The starting design is a 94-residue minibinder that lays its single strand alongside a strand of archaeal prefoldin subunit beta, while its helices gather around the neighboring hairpin turn.

Target sequence: MDVNSTTAKKIQELQVLEQNLQSLFAQKQSVQVELNEVKNALDELKKSGEEVYKIISGLMIKSSRESLIKEMEEKNKLFELRISSIEKQENIIDKRASEFRQEITSSLDKSNKKE

Starting binder sequence: SEELLAGSPFAVPDDEYEGIRVVAGPTPEERLAFARANVRRVRRLARESPGAAERLLRRRARALARIEGISEEEAYRIAREVLRESRERVRRAQ

The two are predicted to dock like this:
């Protein structure tokens, strides 16, 4: 019992959606790393005195505690929004993938019943 | 020297690291050691390969631009100024 060309196209589309989910997961992991760094910076700032430095790559840049707290809180909010946006995209792709899985299963069930 | 920084929060990151770290209270000696390590690394790269030091500065500028939300052109000017200041600090120390 061969899968017809329509079911084969749905299987191919499902594979593309799964690849897109893997790409979104990698993007989310990258943003999560950046968010963790921001949270670590905020934790360090809670313990710090007034004289603080940012080390960005190999650059040590003097900054103020107050300015850095504000900056890091803004970055935290932005990265959380990026993660939320990625998760919304994941939800859309997950729903479409479920639709294709159901269609493929239904198509295969019809083929088996005719036999 | 670099052994002062070994294992400390003031160690110079690997060339590929493009993240941010916040540190409080480096001593003048730790600041000088950080400057020396960076000047030595840039000098070594310049000896090893044409353009390697420039590529490192451009990588650092891209990280700075991304994190600070500024243009790469402005970030590159800052990266060069920080290196210039590091060289001056090293010169003053000896």
């Amino acid at each position: 019992m061969d899968v017809n060309s329509t079911t084969a196209k749905k299987i191919q589309e499902l594979q593309v959606l799964e690849q897109n989910l893997q790409s979104l997961f990698a993007q989310k992991q990258s943003v999560q790393v950046e968010l963790n760094e921001v949270k670590n910076a905020l934790d360090e700032l809670k313990k710090s005195g007034e004289e603080v430095y940012k080390i960005i790559s190999g650059l040590m840049i003097k900054s103020s505690r107050e300015s850095l707290i504000k900056e890091m809180e803004e970055k935290n909010k932005l990265f959380e929004l990026r993660i939320s946006s990625i998760e919304k995209q994941e939800n859309i792709i997950d729903k479409r993938a479920s639709e294709f899985r159901q269609e493929i299963t239904s198509s295969l069930d019809k083929s088996n019943k005719k036999e | 020297s670099e052994e002062l920084l070994a294992g400390s929060p003031f160690a110079v990151p690997d060339d590929e690291y493009e993240g941010i770290r916040v540190v409080a209270g480096p001593t003048p000696e730790e600041r000088l050691a950080f400057a020396r390590a960076n000047v030595r690394r840039v000098r070594r790269l310049a000896r090893e390969s044409p353009g390697a030091a420039e590529r490192l500065l451009r990588r650092r500028a891209r990280a700075l631009a991304r994190i600070e939300g500024i243009s790469e052109e402005e970030a590159y000017r800052i990266a060069r100024e920080v290196l210039r200041e590091s060289r001056e600090r090293v010169r003053r120390a000896q």

Binder Arg21 and Val23 pair their backbones with target Ile55 and Tyr53, and the helices cover target Ile56 through Ile61. All structures and binding outcomes here are computed, and none has been checked by experiment. Each variant modifies the working design, the best one so far, and every swap is in the binder.

## Positions 20 and 60

What happens with Ile20→Asp/Arg60→Leu, given that Ile20 rests against target Lys54 and Ile56, and Arg60 against the target's Ser57–Leu59 turn? The variant comes out far behind in the prediction, with no reliable placement on the target. Putting a charge in a greasy contact may be costly, though either swap could be responsible.

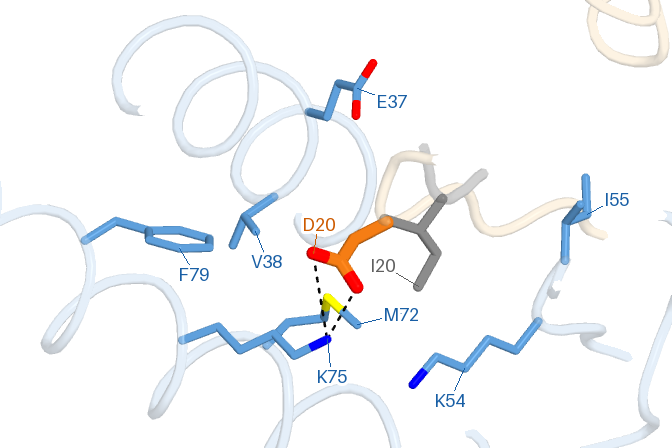
Ile20→Asp near target Lys54, Met72 and Lys75, with the old side chain gray, the new one orange and target residues blue. These views use one predicted model apiece and draw its polar contacts as dashes; the text follows the consensus of the predictions, so the two can differ.

## Position 66

Arg66 forms a salt bridge with target Glu34, so what does Arg66→Ala do? The modelled interaction gets weaker. Alanine makes no lasting contact, which suggests that the charge pair contributes to the interface.

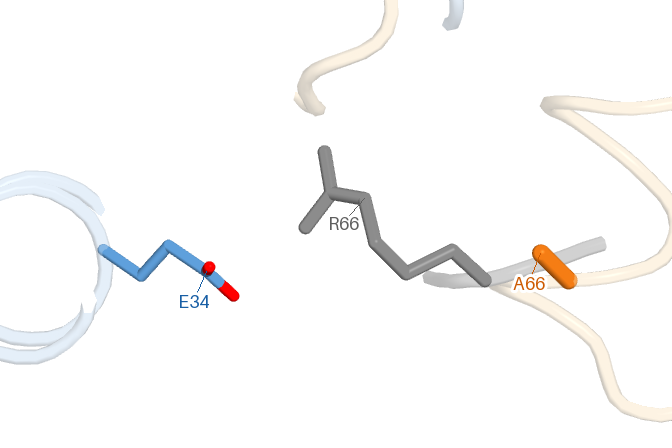
Arg66→Ala beside target Glu34.

## Positions 26 and 60

How does Pro26→Val/Arg60→Ala fare, replacing a loop proline that touches target Tyr53 and the arginine lying along the turn? The calculation strongly disfavors it and finds no dependable bound arrangement. Losing proline's rigidity, arginine's reach or both could explain this.

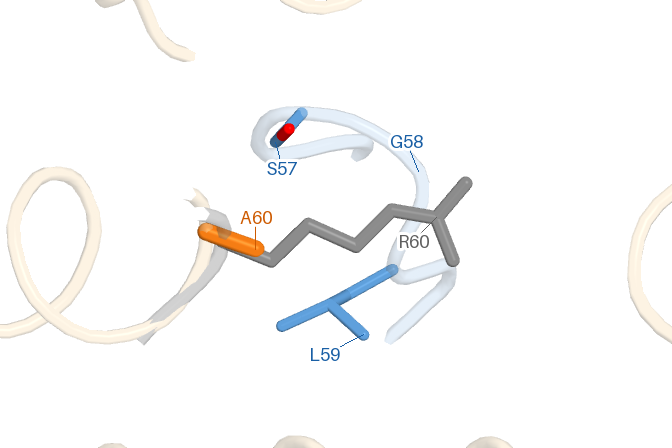
Arg60→Ala by target Ser57, Gly58 and Leu59, with the variant overlaid on the earlier pose.

## Positions 25 and 63

Gly25 only grazes target Glu51, as Ala63 does target Ile56 and Ser57. What comes of enlarging both with Gly25→Ser/Ala63→Phe? The variant is predicted to bind worse. Its placement is uncertain, so contacts cannot tell us why, but a light touch need not mean there is spare room.

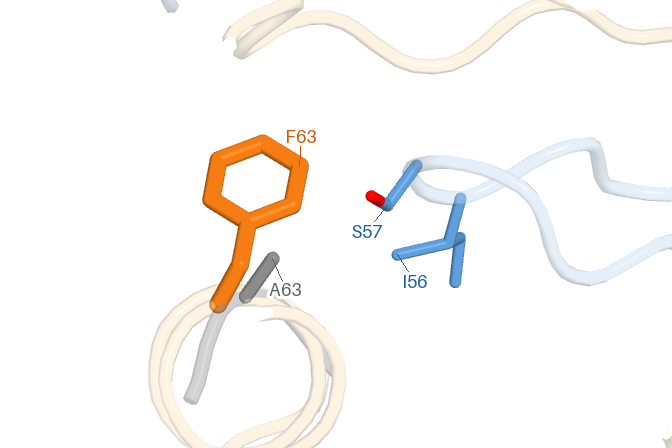
Ala63→Phe near target Ile56 and Ser57, with the variant overlaid on the earlier pose.

## Positions 31 and 79

What about Arg31→Trp/Ala79→Leu, where the old residues meet target Tyr53 and Leu59, respectively? This pair falls behind in the prediction and lacks a well-defined pose. Both swaps add hydrophobic surface, but perhaps in shapes these sites cannot accommodate.

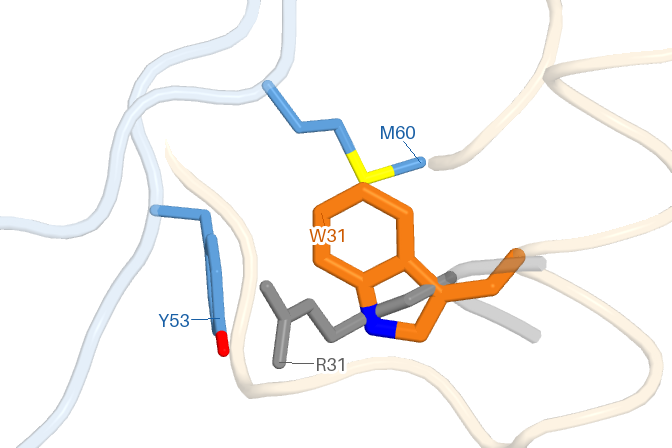
Arg31→Trp beside target Tyr53 and Met60.

## Positions 20 and 64

Ile20 touches target Lys54 and Ile56, while Leu64 nestles among target Ile56, Leu59 and Ile61. Where does Ile20→Arg/Leu64→Gly lead? It is predicted to be very damaging, and no convincing complex emerges. Glycine removes a nonpolar side chain and may loosen the helix, while arginine may be repelled by nearby target lysines.

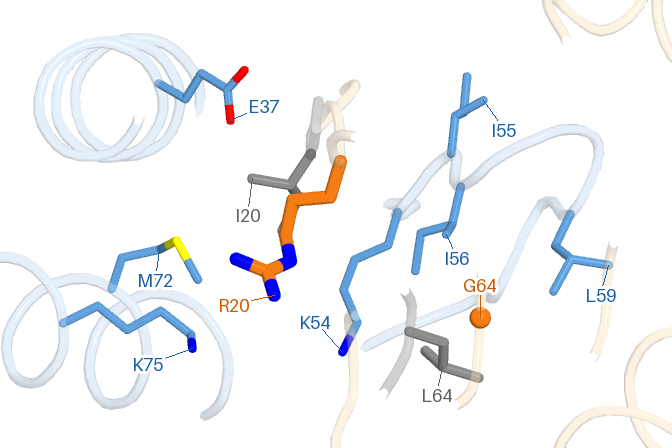
Ile20→Arg/Leu64→Gly among target Lys54, Ile56, Leu59 and Lys75.

## Position 10

Loop residue Phe10 just brushes target Ile55 and Met60, so how does Phe10→Trp compare? It comes out ahead in the prediction and joins the working design. Tryptophan settles against both residues, probably because its larger ring system reaches farther. Elsewhere, binder Asp15 gains hydrogen bonds to target Ser57 and Gly58, while binder Pro13 loses its packing and binder Tyr17 its hydrogen bond to target Glu37.

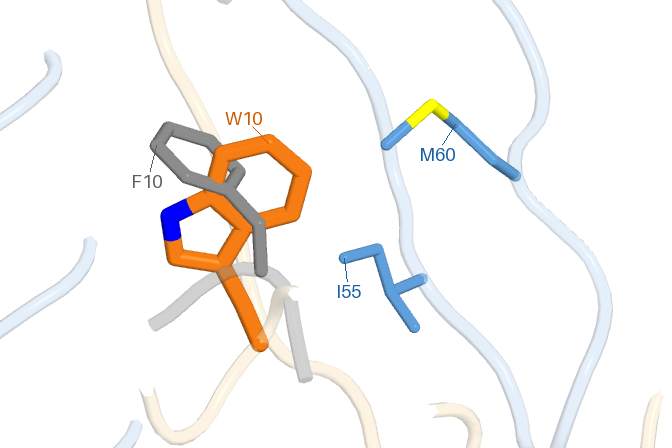
Phe10→Trp by target Ile55 and Met60, with the old binder overlaid on the new pose.

## Positions 24, 34 and 67

Ala24 meets target Ser48, Phe34 covers target Ile55, Gly58 and Met60, and Ile67 leans on target Ile56. What follows from Ala24→Tyr/Phe34→Met/Ile67→Phe? The modelled interaction gets much weaker, leaving the pose unresolved. Two new rings may crowd their sites while a well-fitted ring disappears, but these effects cannot be separated.

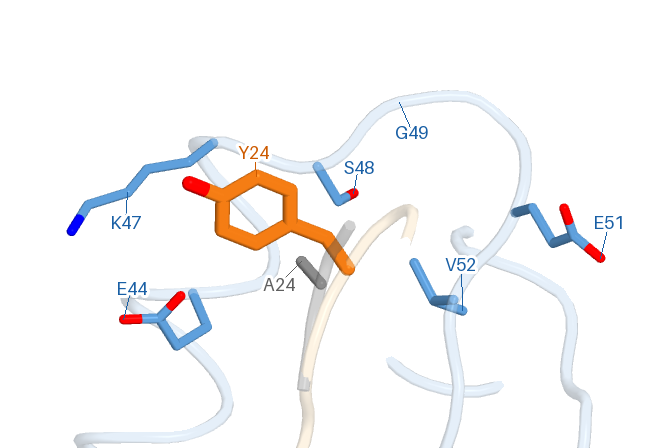
Ala24→Tyr near target Glu44, Ser48 and Val52.

## Positions 14, 31 and 68

Asp14 skims target Ser57, Arg31 touches and hydrogen-bonds to target Tyr53, and Glu68 pairs with target Lys54 while sitting near the like-charged target Glu71. How does Asp14→Gln/Arg31→Ser/Glu68→Val balance out? It is heavily disfavored by the calculation, with no trustworthy placement. Losing the salt bridge and shortening residue 31 plausibly outweigh any relief from repulsion.

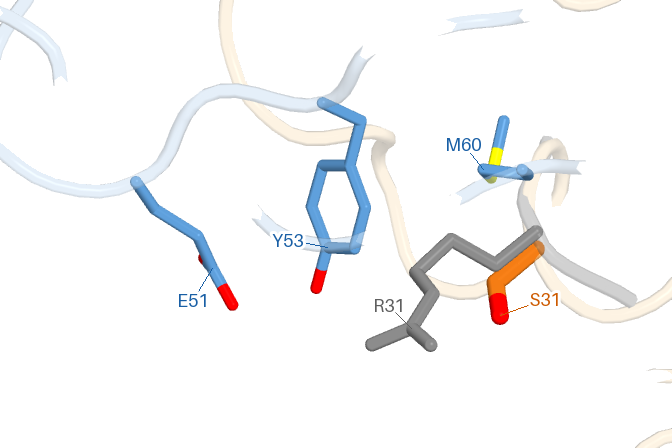
Arg31→Ser near target Glu51, Tyr53 and Met60, with the variant overlaid on the earlier pose.

## Position 60

With Arg60 now lying against target Gly58 and Leu59, what does Arg60→His do alone? The variant is predicted to bind far worse. Histidine keeps those contacts and adds hydrogen bonds to target Ser57 and the Gly58 backbone, yet binder Asp15 loses its bonds to the same residues. The ring may be displacing a better partner for the turn.

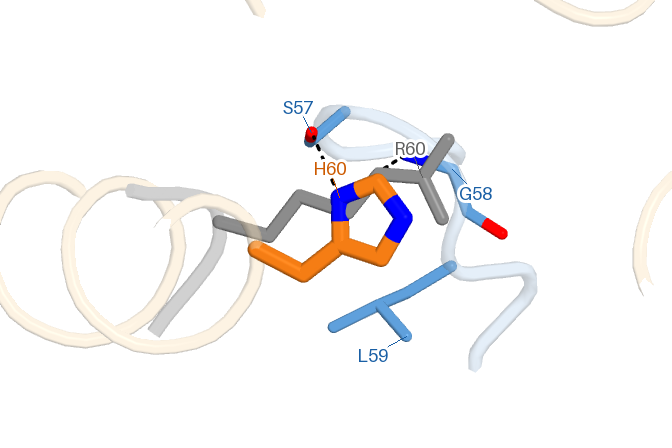
Arg60→His beside target Ser57, Gly58 and Leu59.

## Positions 23 and 31

Val23 pairs its backbone with target Tyr53 and touches target Ile55, while Arg31 packs and hydrogen-bonds with that tyrosine. What is the effect of Val23→Arg/Arg31→Ile? The calculation favors it, and both swaps enter the working design. Arg23 keeps the backbone pairing without the Ile55 contact, and Ile31 keeps the packing without the hydrogen bond. The contacts do not explain the gain, though a compact nonpolar side chain may suit the tyrosine ring.

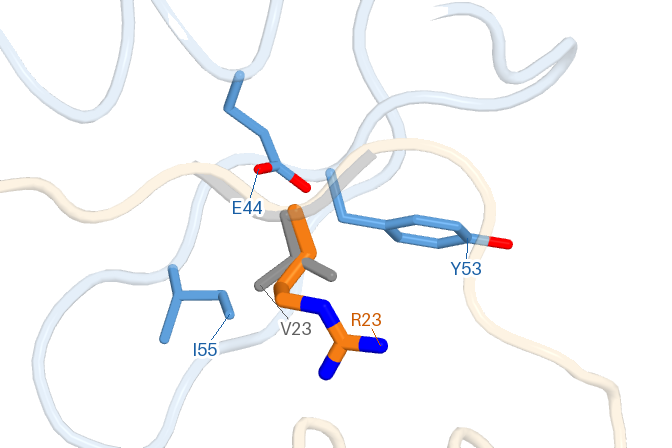
Val23→Arg near target Glu44, Tyr53 and Ile55.

## Positions 14, 17 and 22

Asp14 hardly reaches target Ser57, Tyr17 lies on target Glu34 and Glu37, and Val22 sits among target Ala41, Leu45 and Leu68. How does Asp14→Pro/Tyr17→Phe/Val22→Ile turn out? It lands far behind in the prediction. Pro14 has no stable contact, Phe17 shifts to target Ser57, and Ile22 trades target Leu45 for Met72. Binder Asp15 also loses its hydrogen bonds, so a rearranged loop may share the blame with altered pocket packing.

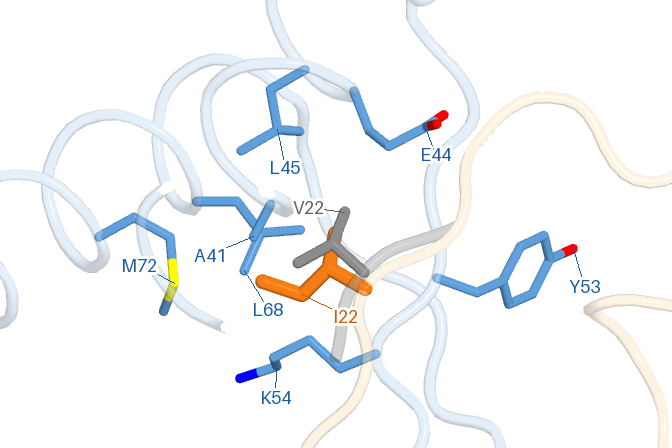
Val22→Ile among target Ala41, Leu45, Leu68 and Met72.

## Positions 15, 20 and 89

Asp15 hydrogen-bonds to target Ser57 and Gly58, Ile20 now touches target Met72 and Lys75, and Arg89 has no consistent target partner. What does Asp15→Gln/Ile20→Leu/Arg89→Leu bring? The modelled interaction gets stronger, and the working design takes all three swaps.

Gln15 largely releases the turn, and Leu89 still makes no lasting contact. Leu20 fits against target Lys54, Ile56 and Met72, with its backbone bonding to target Glu37. Binder Tyr17 gains hydrogen bonds to target Glu37 and the Ser57 backbone. A better-seated loop is a plausible reason, although no single swap can be credited.

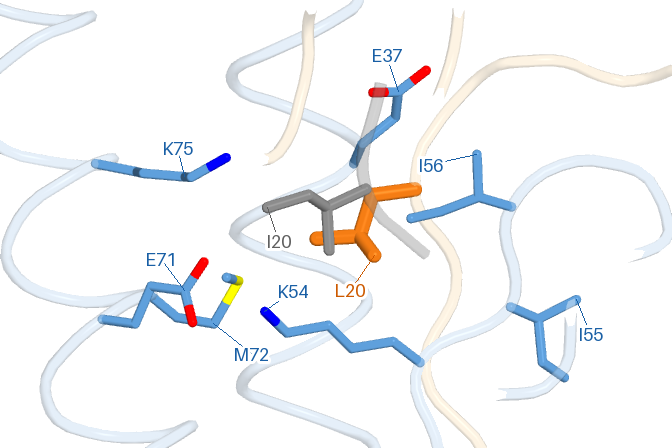
Ile20→Leu among target Glu37, Lys54, Ile56 and Met72.

## Positions 17, 18 and 63

Tyr17 links target Glu37 and Ser57, while Glu18 and Ala63 both lightly touch target Ile56. How does the design respond to Tyr17→Trp/Glu18→Gln/Ala63→Gly? The combination is predicted to be severely damaging, and its position on the target is unclear. Tryptophan lacks tyrosine's hydroxyl and glycine tends to destabilize helices, so either could contribute.

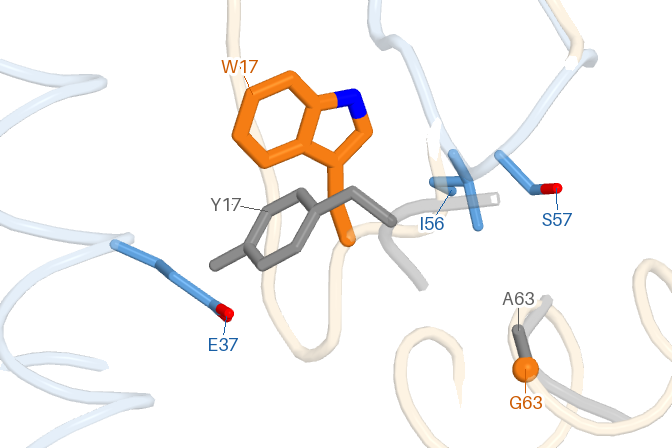
Tyr17→Trp/Ala63→Gly near target Glu37, Ile56 and Ser57, with the variant overlaid on the earlier pose.

## Position 79

Ala79 sits against target Leu59, so what changes with Ala79→Tyr? Predicted binding is much worse. Tyrosine keeps that contact and hydrogen-bonds to target Ser57, but binder Tyr17 and Leu20 lose their hydrogen bonds. The large ring seems to gain its contacts at the loop's expense.

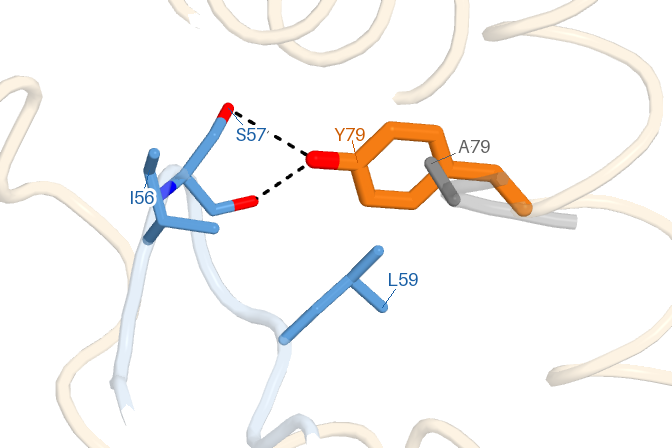
Ala79→Tyr beside target Ile56, Ser57 and Leu59.

## Position 60 again

What if Arg60→Gln puts a neutral, flexible side chain where arginine meets target Gly58 and Leu59? The calculation disfavors it. Glutamine touches target Ser57 and Leu59 and bonds to the Ser57 backbone, but leaves Gly58, and binder Arg21 stops packing against target Ile55. Arginine's length may cover the turn with less disturbance to other contacts.

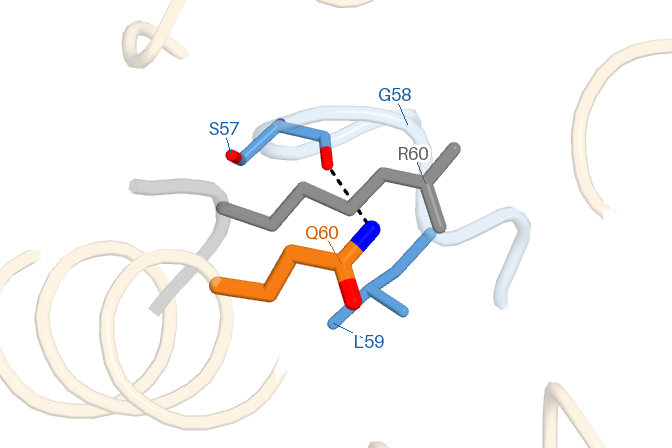
Arg60→Gln beside target Ser57, Gly58 and Leu59.

## Positions 18, 20 and 21

Glu18 grazes target Ile56 and Ser57, Leu20 rests on target Lys54, Ile56 and Met72, and Arg21 pairs and packs with target Ile55. How does Glu18→Asn/Leu20→Val/Arg21→Lys fare? It comes out far behind in the prediction, without a credible pose. Each swap shortens a side chain, which may loosen the fit where the loop enters the strand.

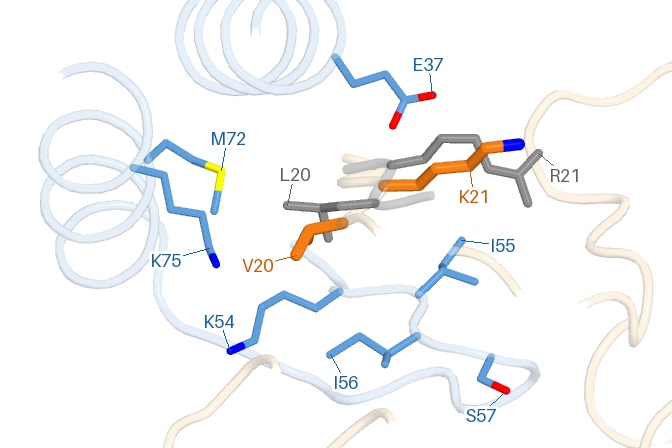
Leu20→Val/Arg21→Lys near target Lys54, Ile55, Ile56 and Met72.

## What the target wants

The best design carries Phe10→Trp/Asp15→Gln/Ile20→Leu/Val23→Arg/Arg31→Ile/Arg89→Leu. It is predicted to bind far better than the starting design, with a confidently modelled interface.

Final binder sequence: SEELLAGSPWAVPDQEYEGLRVRAGPTPEEILAFARANVRRVRRLARESPGAAERLLRRRARALARIEGISEEEAYRIAREVLRESRELVRRAQ

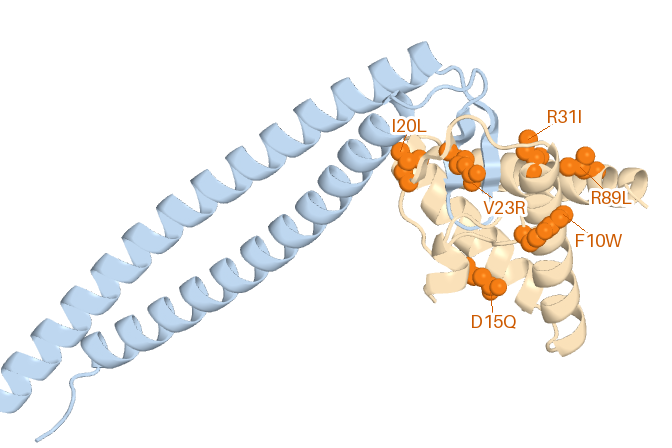
The whole final complex, with the target pale blue, the binder pale orange and side chains that differ from the start as orange spheres.

The predictions favor a binder that pairs its backbone at positions 21 and 23 with the target strand and surrounds that pairing with fitted nonpolar side chains. Leu20 and Val22 reach toward the target's helices, Pro26 and Ile31 meet target Tyr53, and Phe34, Leu64 and Ile67 enclose the hairpin. Tryptophan is favored over phenylalanine at position 10, although it is not among the final model's main contacts.

Among polar residues, the calculations prefer Arg60 along the turn and Arg66 opposite target Glu34. The favored design also keeps Tyr17 bonded to target Glu37 and Glu68 paired with target Lys54, though neither is tested alone.

The predictions argue against bulk at position 79 and shorter residues at 60. Less certainly, because the swaps come in groups, they disfavor charge at 20 and glycine at 63 or 64. Extra hydrogen bonds to target Ser57 are not rewarded in themselves, so weigh each new contact against those it displaces.